# Side-chain swaps in a minibinder against a RatA family toxin

A methionine on one of the target's helices is a gathering point for the binder, whose N-terminus, first helix and third helix all lean on it. The target is a RatA family toxin of a type II toxin-antitoxin system from Alphaproteobacteria, and the binder is a helical miniprotein of 79 residues.

Target sequence: MPQFSVSRSVPYTAEQVFAIARDVAKYKEFLPLVKRSLVRGVRMDEQGREHFEGELTVAYDKLRIEEVMTSRVTVDPAALTVTARSDQGPVKHLVSEWKIVPTGERRCDINFTVDYTLKSKMLQMVLSGMFDMAVRKIMSAFEERARQLYGPAIS

Starting binder sequence: MSPEEERSIAKDTADIVQEQFAYVEEHGIHESEEDFISRVVKDVEKKAGLGDDPRSRRIARLLRRLLRILLRFLGLLIQ

A model of the two together, with the target as the first chain:
Amino acid sequence: MPQFSVSRSVPYTAEQVFAIARDVAKYKEFLPLVKRSLVRGVRMDEQGREHFEGELTVAYDKLRIEEVMTSRVTVDPAALTVTARSDQGPVKHLVSEWKIVPTGERRCDINFTVDYTLKSKMLQMVLSGMFDMAVRKIMSAFEERARQLYGPAIS
Amino acid sequence: MSPEEERSIAKDTADIVQEQFAYVEEHGIHESEEDFISRVVKDVEKKAGLGDDPRSRRIARLLRRLLRILLRFLGLLIQ
Repeated sequence: MPQFSVSRSVPYTAEQVFAIARDVAKYKEFLPLVKRSLVRGVRMDEQGREHFEGELTVAYDKLRIEEVMTSRVTVDPAALTVTARSDQGPVKHLVSEWKIVPTGERRCDINFTVDYTLKSKMLQMVLSGMFDMAVRKIMSAFEERARQLYGPAIS
Repeated sequence: MSPEEERSIAKDTADIVQEQFAYVEEHGIHESEEDFISRVVKDVEKKAGLGDDPRSRRIARLLRRLLRILLRFLGLLIQ
């Protein structure tokens, strides 16, 4: 099973960034290509983890691409993770995870991992070659959102 | 297909897709997903020296399938 990971250090607290990452319903406000974002069926488990179904409409108008994608999302405040599992399309068992790690007084690392089952080695290589750029754009959007919500980084 | 040929074609494909996204954004192109995929495949065929023989046609069909999956799953990585 291929696993892909990217990390970025940002000048915001882990709590600040986690608050952005967990608020899937607001993804349409700042993530590129996300036109609609909905959350359904929020429930808590005995460990304090939040579970819900996330529904994103992703559109790239220039290519007339629009997809409605659903995921089962788990928010773990103790681990500072947001995990999404999708059962759509020809890629089975897609699992993505945001993990926020405190690294300093007003700094954290944003870690993104994805694990998926592909039958095509070539698709894996192509996706890996593009993945870094796509995720860096998403991470930049998270950082800009933090700036909008919390102001410029303070040393 | 040898491991080295796979890596070369995969690299060419990734580079060309990124170039074509940049081109679409820079020039305000509006087109179908299939037209975009066809341009990418044609550019990859040219760069990799793929012709009309049965082997090359199988590679082109693989690339089209891979690109459809790629375009559909970029949104899932955002979550």

All structures and outcomes here are computed rather than measured, so real binding may behave differently. Every swap is in the binder, and each variant is compared with the reference, meaning the best design so far.

## Phe73→Ile

What happens to binding when Phe73→Ile enters the starting design? Predicted binding decreases. Phe73, on the binder's third helix, lies against the target's Gln88, Gly89, Pro90 and Val91. A branched isoleucine may suit this loop less well than a flat ring, though the variant cannot be placed reliably on the target.

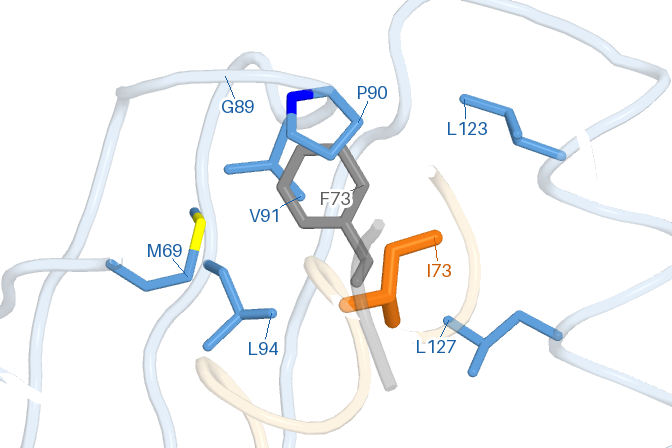
Phe73→Ile near target Gly89, Pro90 and Val91, with the old side chain gray, the new one orange and target residues blue. In every panel, a dashed line is a polar contact in that particular model; only those that persist from model to model count as bonds in the text.

## Phe73→His

Is the Phe73→His variant a stronger or weaker binder than the reference? Much weaker, by prediction. Histidine keeps a ring but offers the target's Pro90 loop a smaller, more polar one. Losing nonpolar surface may be costly in this background, although no dependable complex emerges to confirm it.

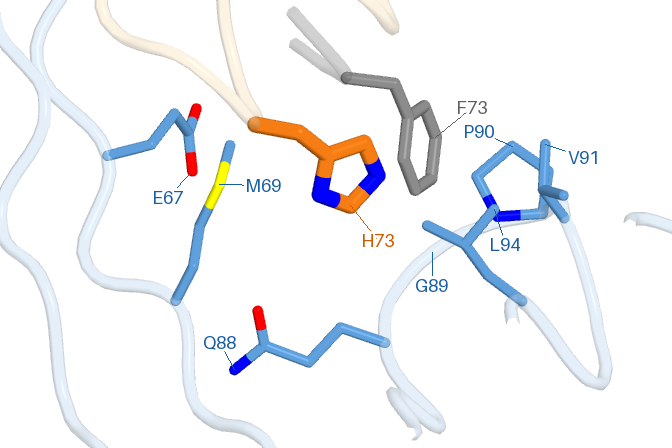
Phe73→His, overlaid on the reference pose, beside target Gln88, Pro90 and Val91.

## Leu66→Val

Does Leu66→Val deserve priority when choosing binders to make? No, binding is expected to fall. Leu66, on the binder's third helix, rests against target Met122 and Leu123. The shorter valine may cover them too thinly in this particular design, but its placement is uncertain.

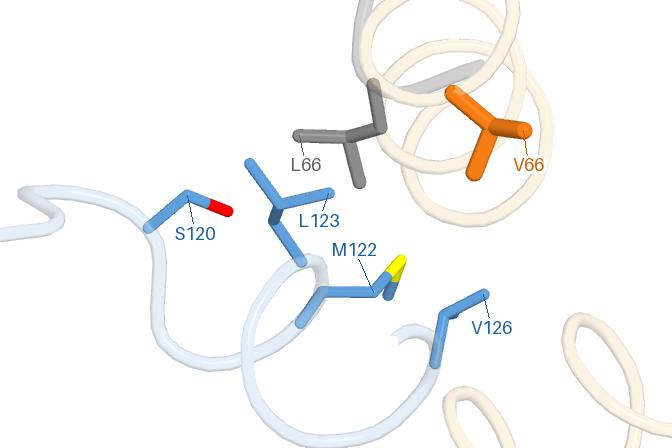
Leu66→Val, overlaid on the reference pose, beside target Met122 and Leu123.

## Phe21→Val + Ser32→Ile

How does binding respond to Phe21→Val + Ser32→Ile? It is predicted to drop sharply. Binder Phe21 reaches from the first helix to target Tyr60, Leu63 and Met130, while binder Ser32, in a loop, only grazes target Leu63 and Arg64. Losing the bridging ring is a plausible cause, but the swaps are not separated and the modelled complex is unreliable.

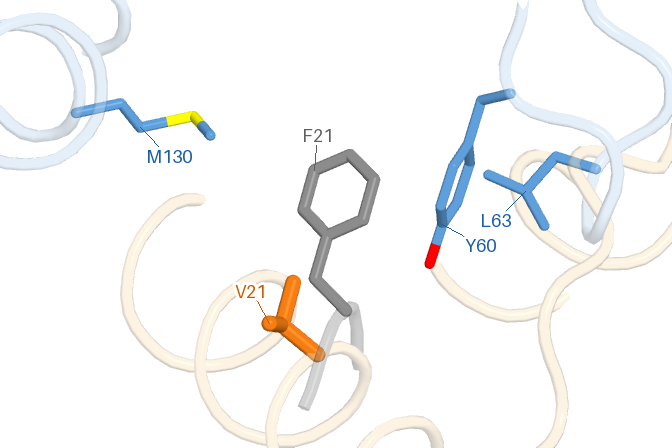
Phe21→Val, overlaid on the reference pose, among target Tyr60, Leu63 and Met130.

## Gln18→His

Does Gln18→His make a stronger or weaker binder? A far weaker one, as computed. Gln18, on the binder's first helix, hydrogen-bonds to the backbone of target Gly129 and lies along Met130 and Met133. The stiffer histidine may fail to reproduce that fit, though its own contacts are unresolved.

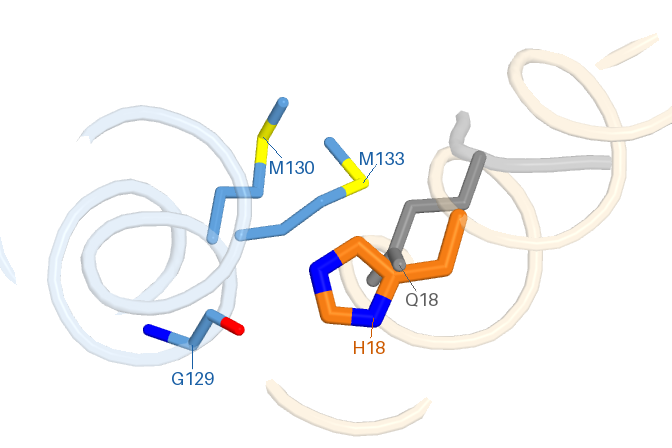
Gln18→His beside target Gly129, Met130 and Met133.

## Leu66→Tyr

Should Leu66→Tyr be a priority? No, modelled binding falls. A bulky ring with a hydroxyl replaces the leucine next to target Met122 and Leu123. This nonpolar patch may prefer an aliphatic partner, an inference made without a trustworthy structure of the variant.

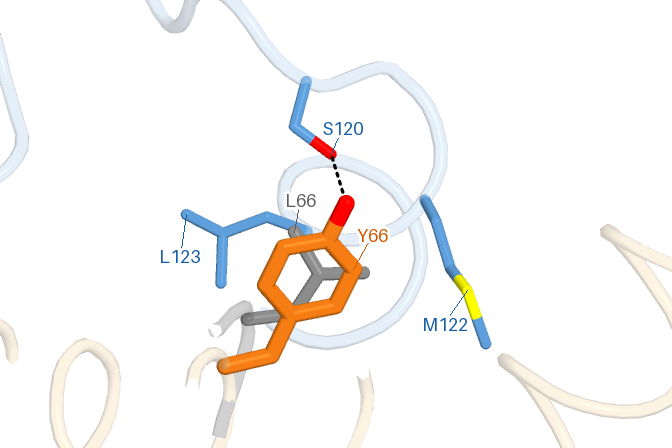
Leu66→Tyr beside target Ser120, Met122 and Leu123.

## Ile9→Trp + Leu76→Val

What does Ile9→Trp + Leu76→Val do to binding? The prediction is a decrease. Binder Ile9, on the first helix, touches target Met122, and binder Leu76, on the third, touches target Met69 and Leu94. Tryptophan could crowd one site or valine fall short at the other. With no clear bound arrangement, neither can be singled out.

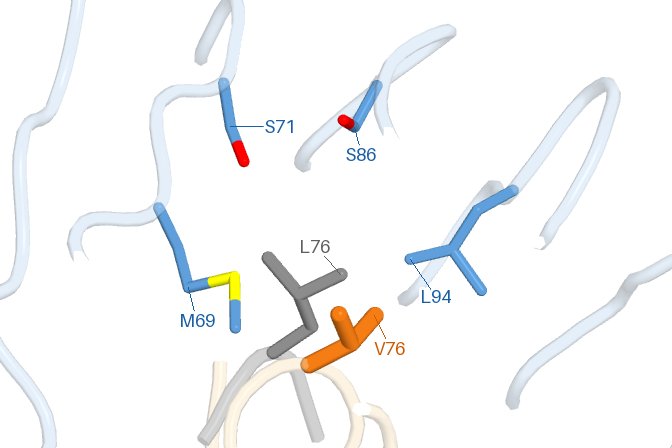
Leu76→Val near target Met69 and Leu94.

## Gln79→Leu

Is the Gln79→Leu variant stronger or weaker than the reference, still the starting design? It is predicted to be stronger and becomes the new reference. The binder's terminal glutamine touches target Leu56 and hydrogen-bonds with Ser71 and Trp98. Leucine gives up those bonds and merely brushes target Tyr27, Leu56, Met69 and Ser96.

The contacts do not explain the gain. Possibly these largely nonpolar surroundings accept a hydrocarbon more easily than an amide that must shed water.

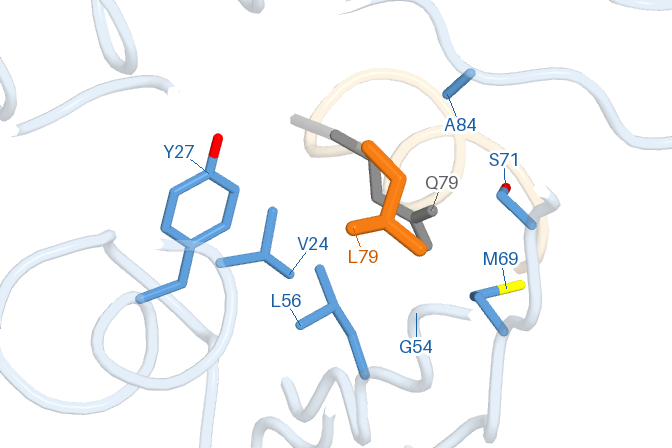
Gln79→Leu near target Tyr27, Leu56, Met69 and Ser71.

## Leu66→Met

Is there reason to prioritize Leu66→Met? None in particular, since expected binding is about the same. Methionine keeps the contacts with target Met122 and Leu123 and extends to Val126. A flexible nonpolar chain seems to serve as well as leucine, and the reference stands.

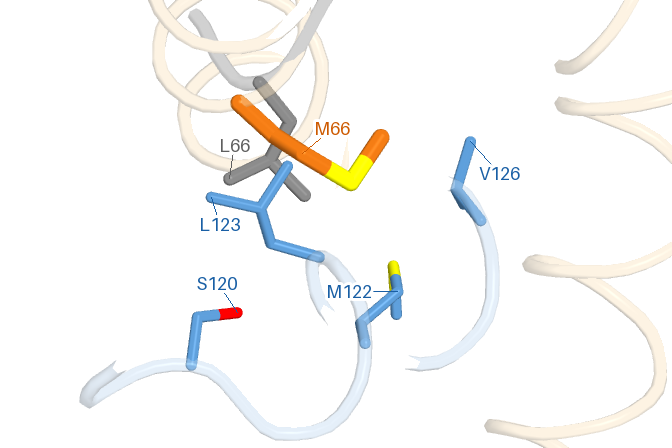
Leu66→Met beside target Met122, Leu123 and Val126.

## Leu70→Phe

What happens to binding with Leu70→Phe? Computed binding decreases. Leu70, on the binder's third helix, nestles among target Leu123, Val126, Leu127 and Met130. Phenylalanine keeps Leu127 and Met130 but trades the others for Phe131. Contacts also come and go along the binder's first helix, suggesting that the larger ring disturbs the neighboring fit.

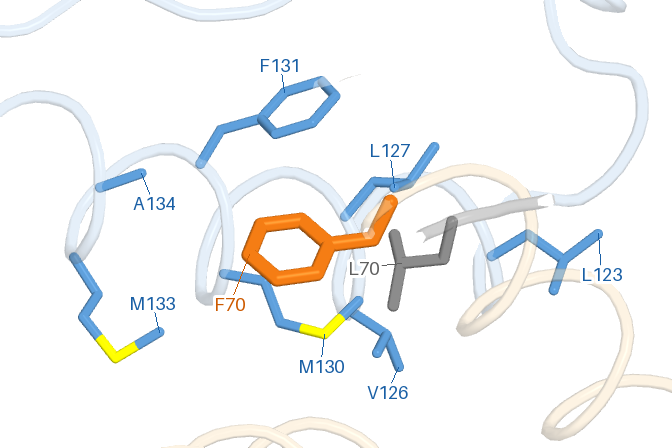
Leu70→Phe among target Leu123, Val126, Leu127, Met130 and Phe131.

## Leu66→Phe + Ile78→Tyr

Is Leu66→Phe + Ile78→Tyr stronger or weaker than the reference? Weaker, in the prediction. Binder Phe66 adds target Ser120 to the leucine's partners. At the end of the third helix, binder Tyr78 keeps target Ile138, gains Leu31, Pro32, Val34 and Val58, and hydrogen-bonds to the Pro32 backbone. These richer contacts do not account for the decline, which could come from either swap.

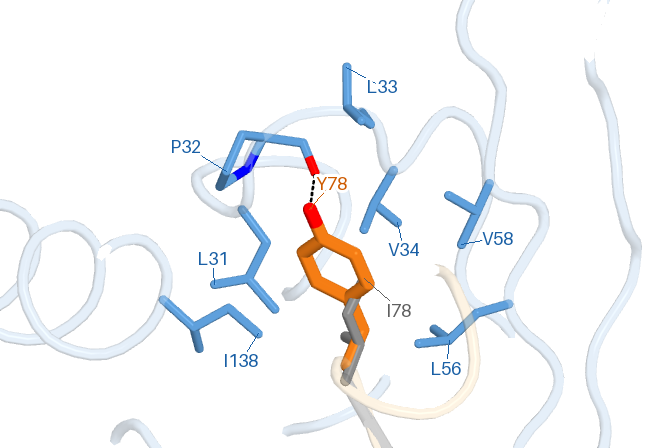
Ile78→Tyr among target Leu31, Pro32, Val34, Val58 and Ile138.

## Phe36→Asp

Should Phe36→Asp move up the queue? No, predicted binding falls steeply. Phe36, on the binder's second helix, covers target Leu63. Aspartate would remove that cover and bring a charge next to a hydrocarbon, a likely penalty, although the variant has no well-defined position on the target.

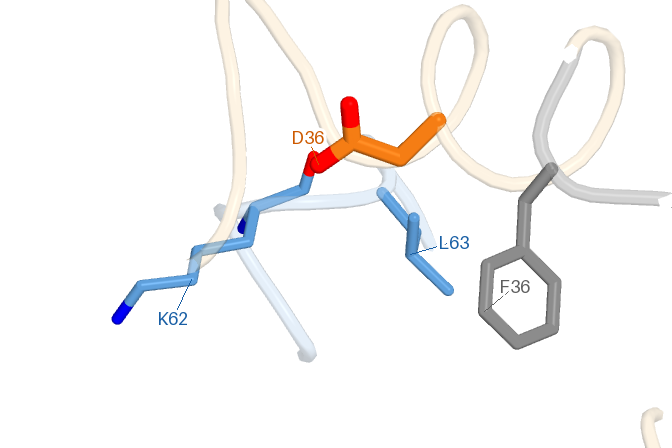
Phe36→Asp, overlaid on the reference pose, beside target Lys62 and Leu63.

## Phe73→His with Leu79 present

What does Phe73→His do now that the binder carries Leu79? Modelled binding increases, and this variant becomes the reference. Both rings touch target Pro90. Elsewhere, binder Val24, Leu76 and Leu77 gain target Tyr60, Val91 and Met130 respectively, while some packing is lost, as is the salt bridge from binder Arg72 to target Glu67.

The same swap fares very badly with Gln79, so its effect depends on background. With Leu79, the phenylalanine already touches less of the target loop, which may leave less to lose and let a smaller ring settle the helix differently.

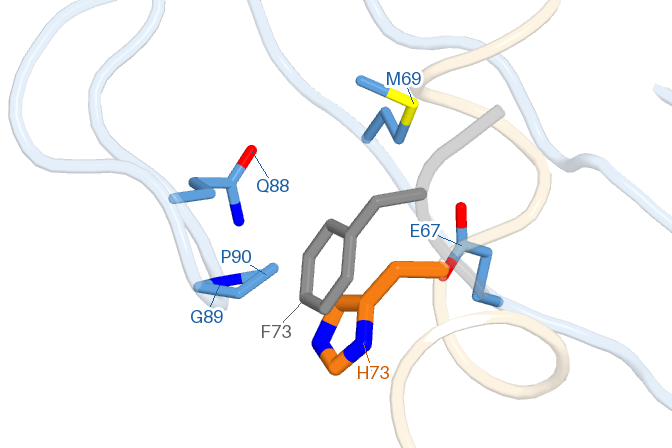
Phe73→His near target Glu67, Gly89 and Pro90.

## Ala14→Arg

Does Ala14→Arg strengthen or weaken the binder? It is expected to weaken it greatly. Ala14, on the binder's first helix, sits close against target Val126 and Gly129. Arginine keeps only Gly129, and binder Gln18 loses target Met130. There is probably too little room between these helices for a long, charged chain.

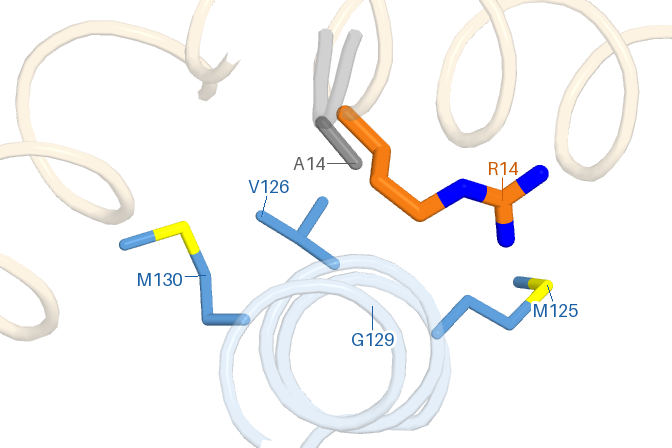
Ala14→Arg facing target Val126, Gly129 and Met130.

## Met1→Ser + His73→Trp

Is Met1→Ser + His73→Trp worth prioritizing? No, computed binding falls a long way. Serine gives up the binder's N-terminal contact with target Met122. Tryptophan spreads beyond target Pro90 to Val91, Leu94, Tyr116 and Leu127, while binder Leu76 loses its contact with that valine. The missing methionine, the bulky ring or both could be responsible.

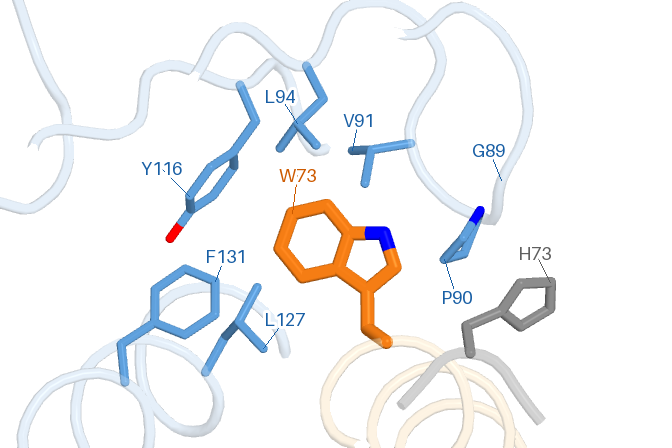
His73→Trp among target Pro90, Val91, Leu94, Tyr116 and Leu127.

## Leu66→Val + Arg72→Lys

How does binding change with Leu66→Val + Arg72→Lys? It is predicted to increase, and both swaps join the reference. Valine keeps target Met122 and Leu123, and lysine, further along the third helix, only skims target Glu67, as arginine does. Elsewhere, binder Glu6 gains a salt bridge to target Lys121, binder Ala10 reaches target Val126, and binder Leu63 meets target Met122 as binder Ile9 leaves it.

A small resettling of the helices may be the benefit. Since valine alone hurts the starting design, the difference could lie in the lysine, the changed background or their combination.

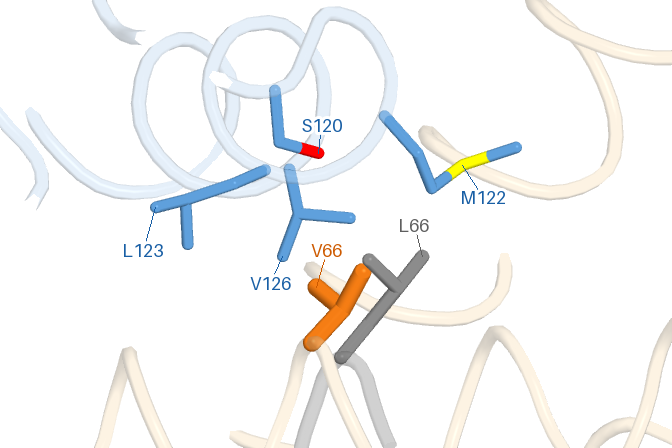
Leu66→Val beside target Met122, Leu123 and Val126.

## Glu33→Met

Is the Glu33→Met variant stronger or weaker than the reference? Weaker, according to the model. Both side chains reach target Ile65 from the binder's second helix. Binder Glu31 gains a backbone hydrogen bond to target Arg64, while binder Ala10 loses target Val126. The contacts offer no clear explanation, and glutamate stays.

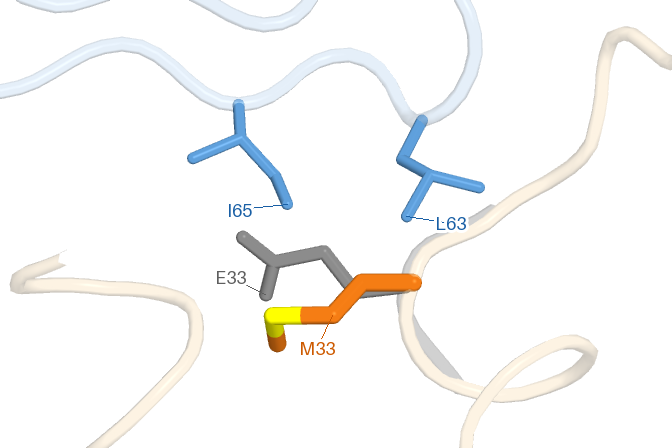
Glu33→Met beside target Leu63 and Ile65.

## What the target wants from a binder

The best design carries Leu66→Val + Arg72→Lys + Phe73→His + Gln79→Leu. It ranks far above the start in predicted binding, and its interface is modelled with confidence.

Final binder sequence: MSPEEERSIAKDTADIVQEQFAYVEEHGIHESEEDFISRVVKDVEKKAGLGDDPRSRRIARLLRRVLRILLKHLGLLIL

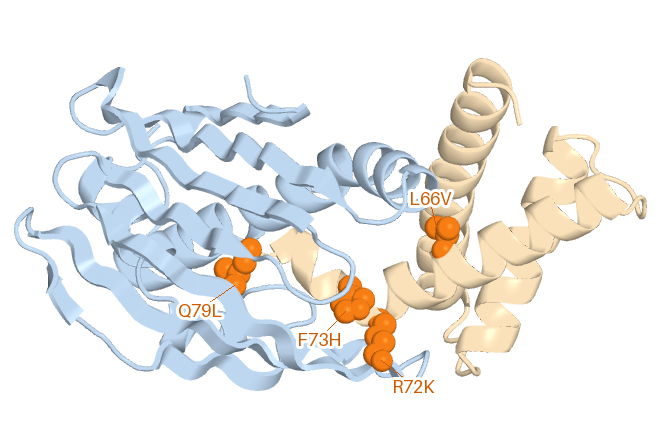
The whole final complex, with the target pale blue, the binder pale orange and the side chains that differ from the start as orange spheres.

The predictions favor a closely fitted, mostly nonpolar face against the target's helical stretch from Met122 to Met133. On the binder, that means a small alanine at 14, glutamine at 18, leucine at 70 and a nonaromatic hydrophobic chain at 66, whose best size depends on the rest of the design.

At the target's Tyr60 to Leu63 segment, they favor keeping binder Phe36 and probably Phe21, with the untested Glu25 and Glu31 supplying polar contacts. Leucine is preferred to glutamine at binder position 79, and with it in place, histidine at 73 is the favored partner for target Pro90. Binder Lys72 has support only together with Val66.

The predictions disfavor a long charged chain at binder position 14, an acid at 36, histidine at 18, methionine at 33 and aromatic rings at 66 or 70. Tryptophan at 9 or 73 and tyrosine at 78 are also suspect, though each appears only in a paired swap. On this target, a larger side chain that touches more residues is often no better in predicted binding than a compact one.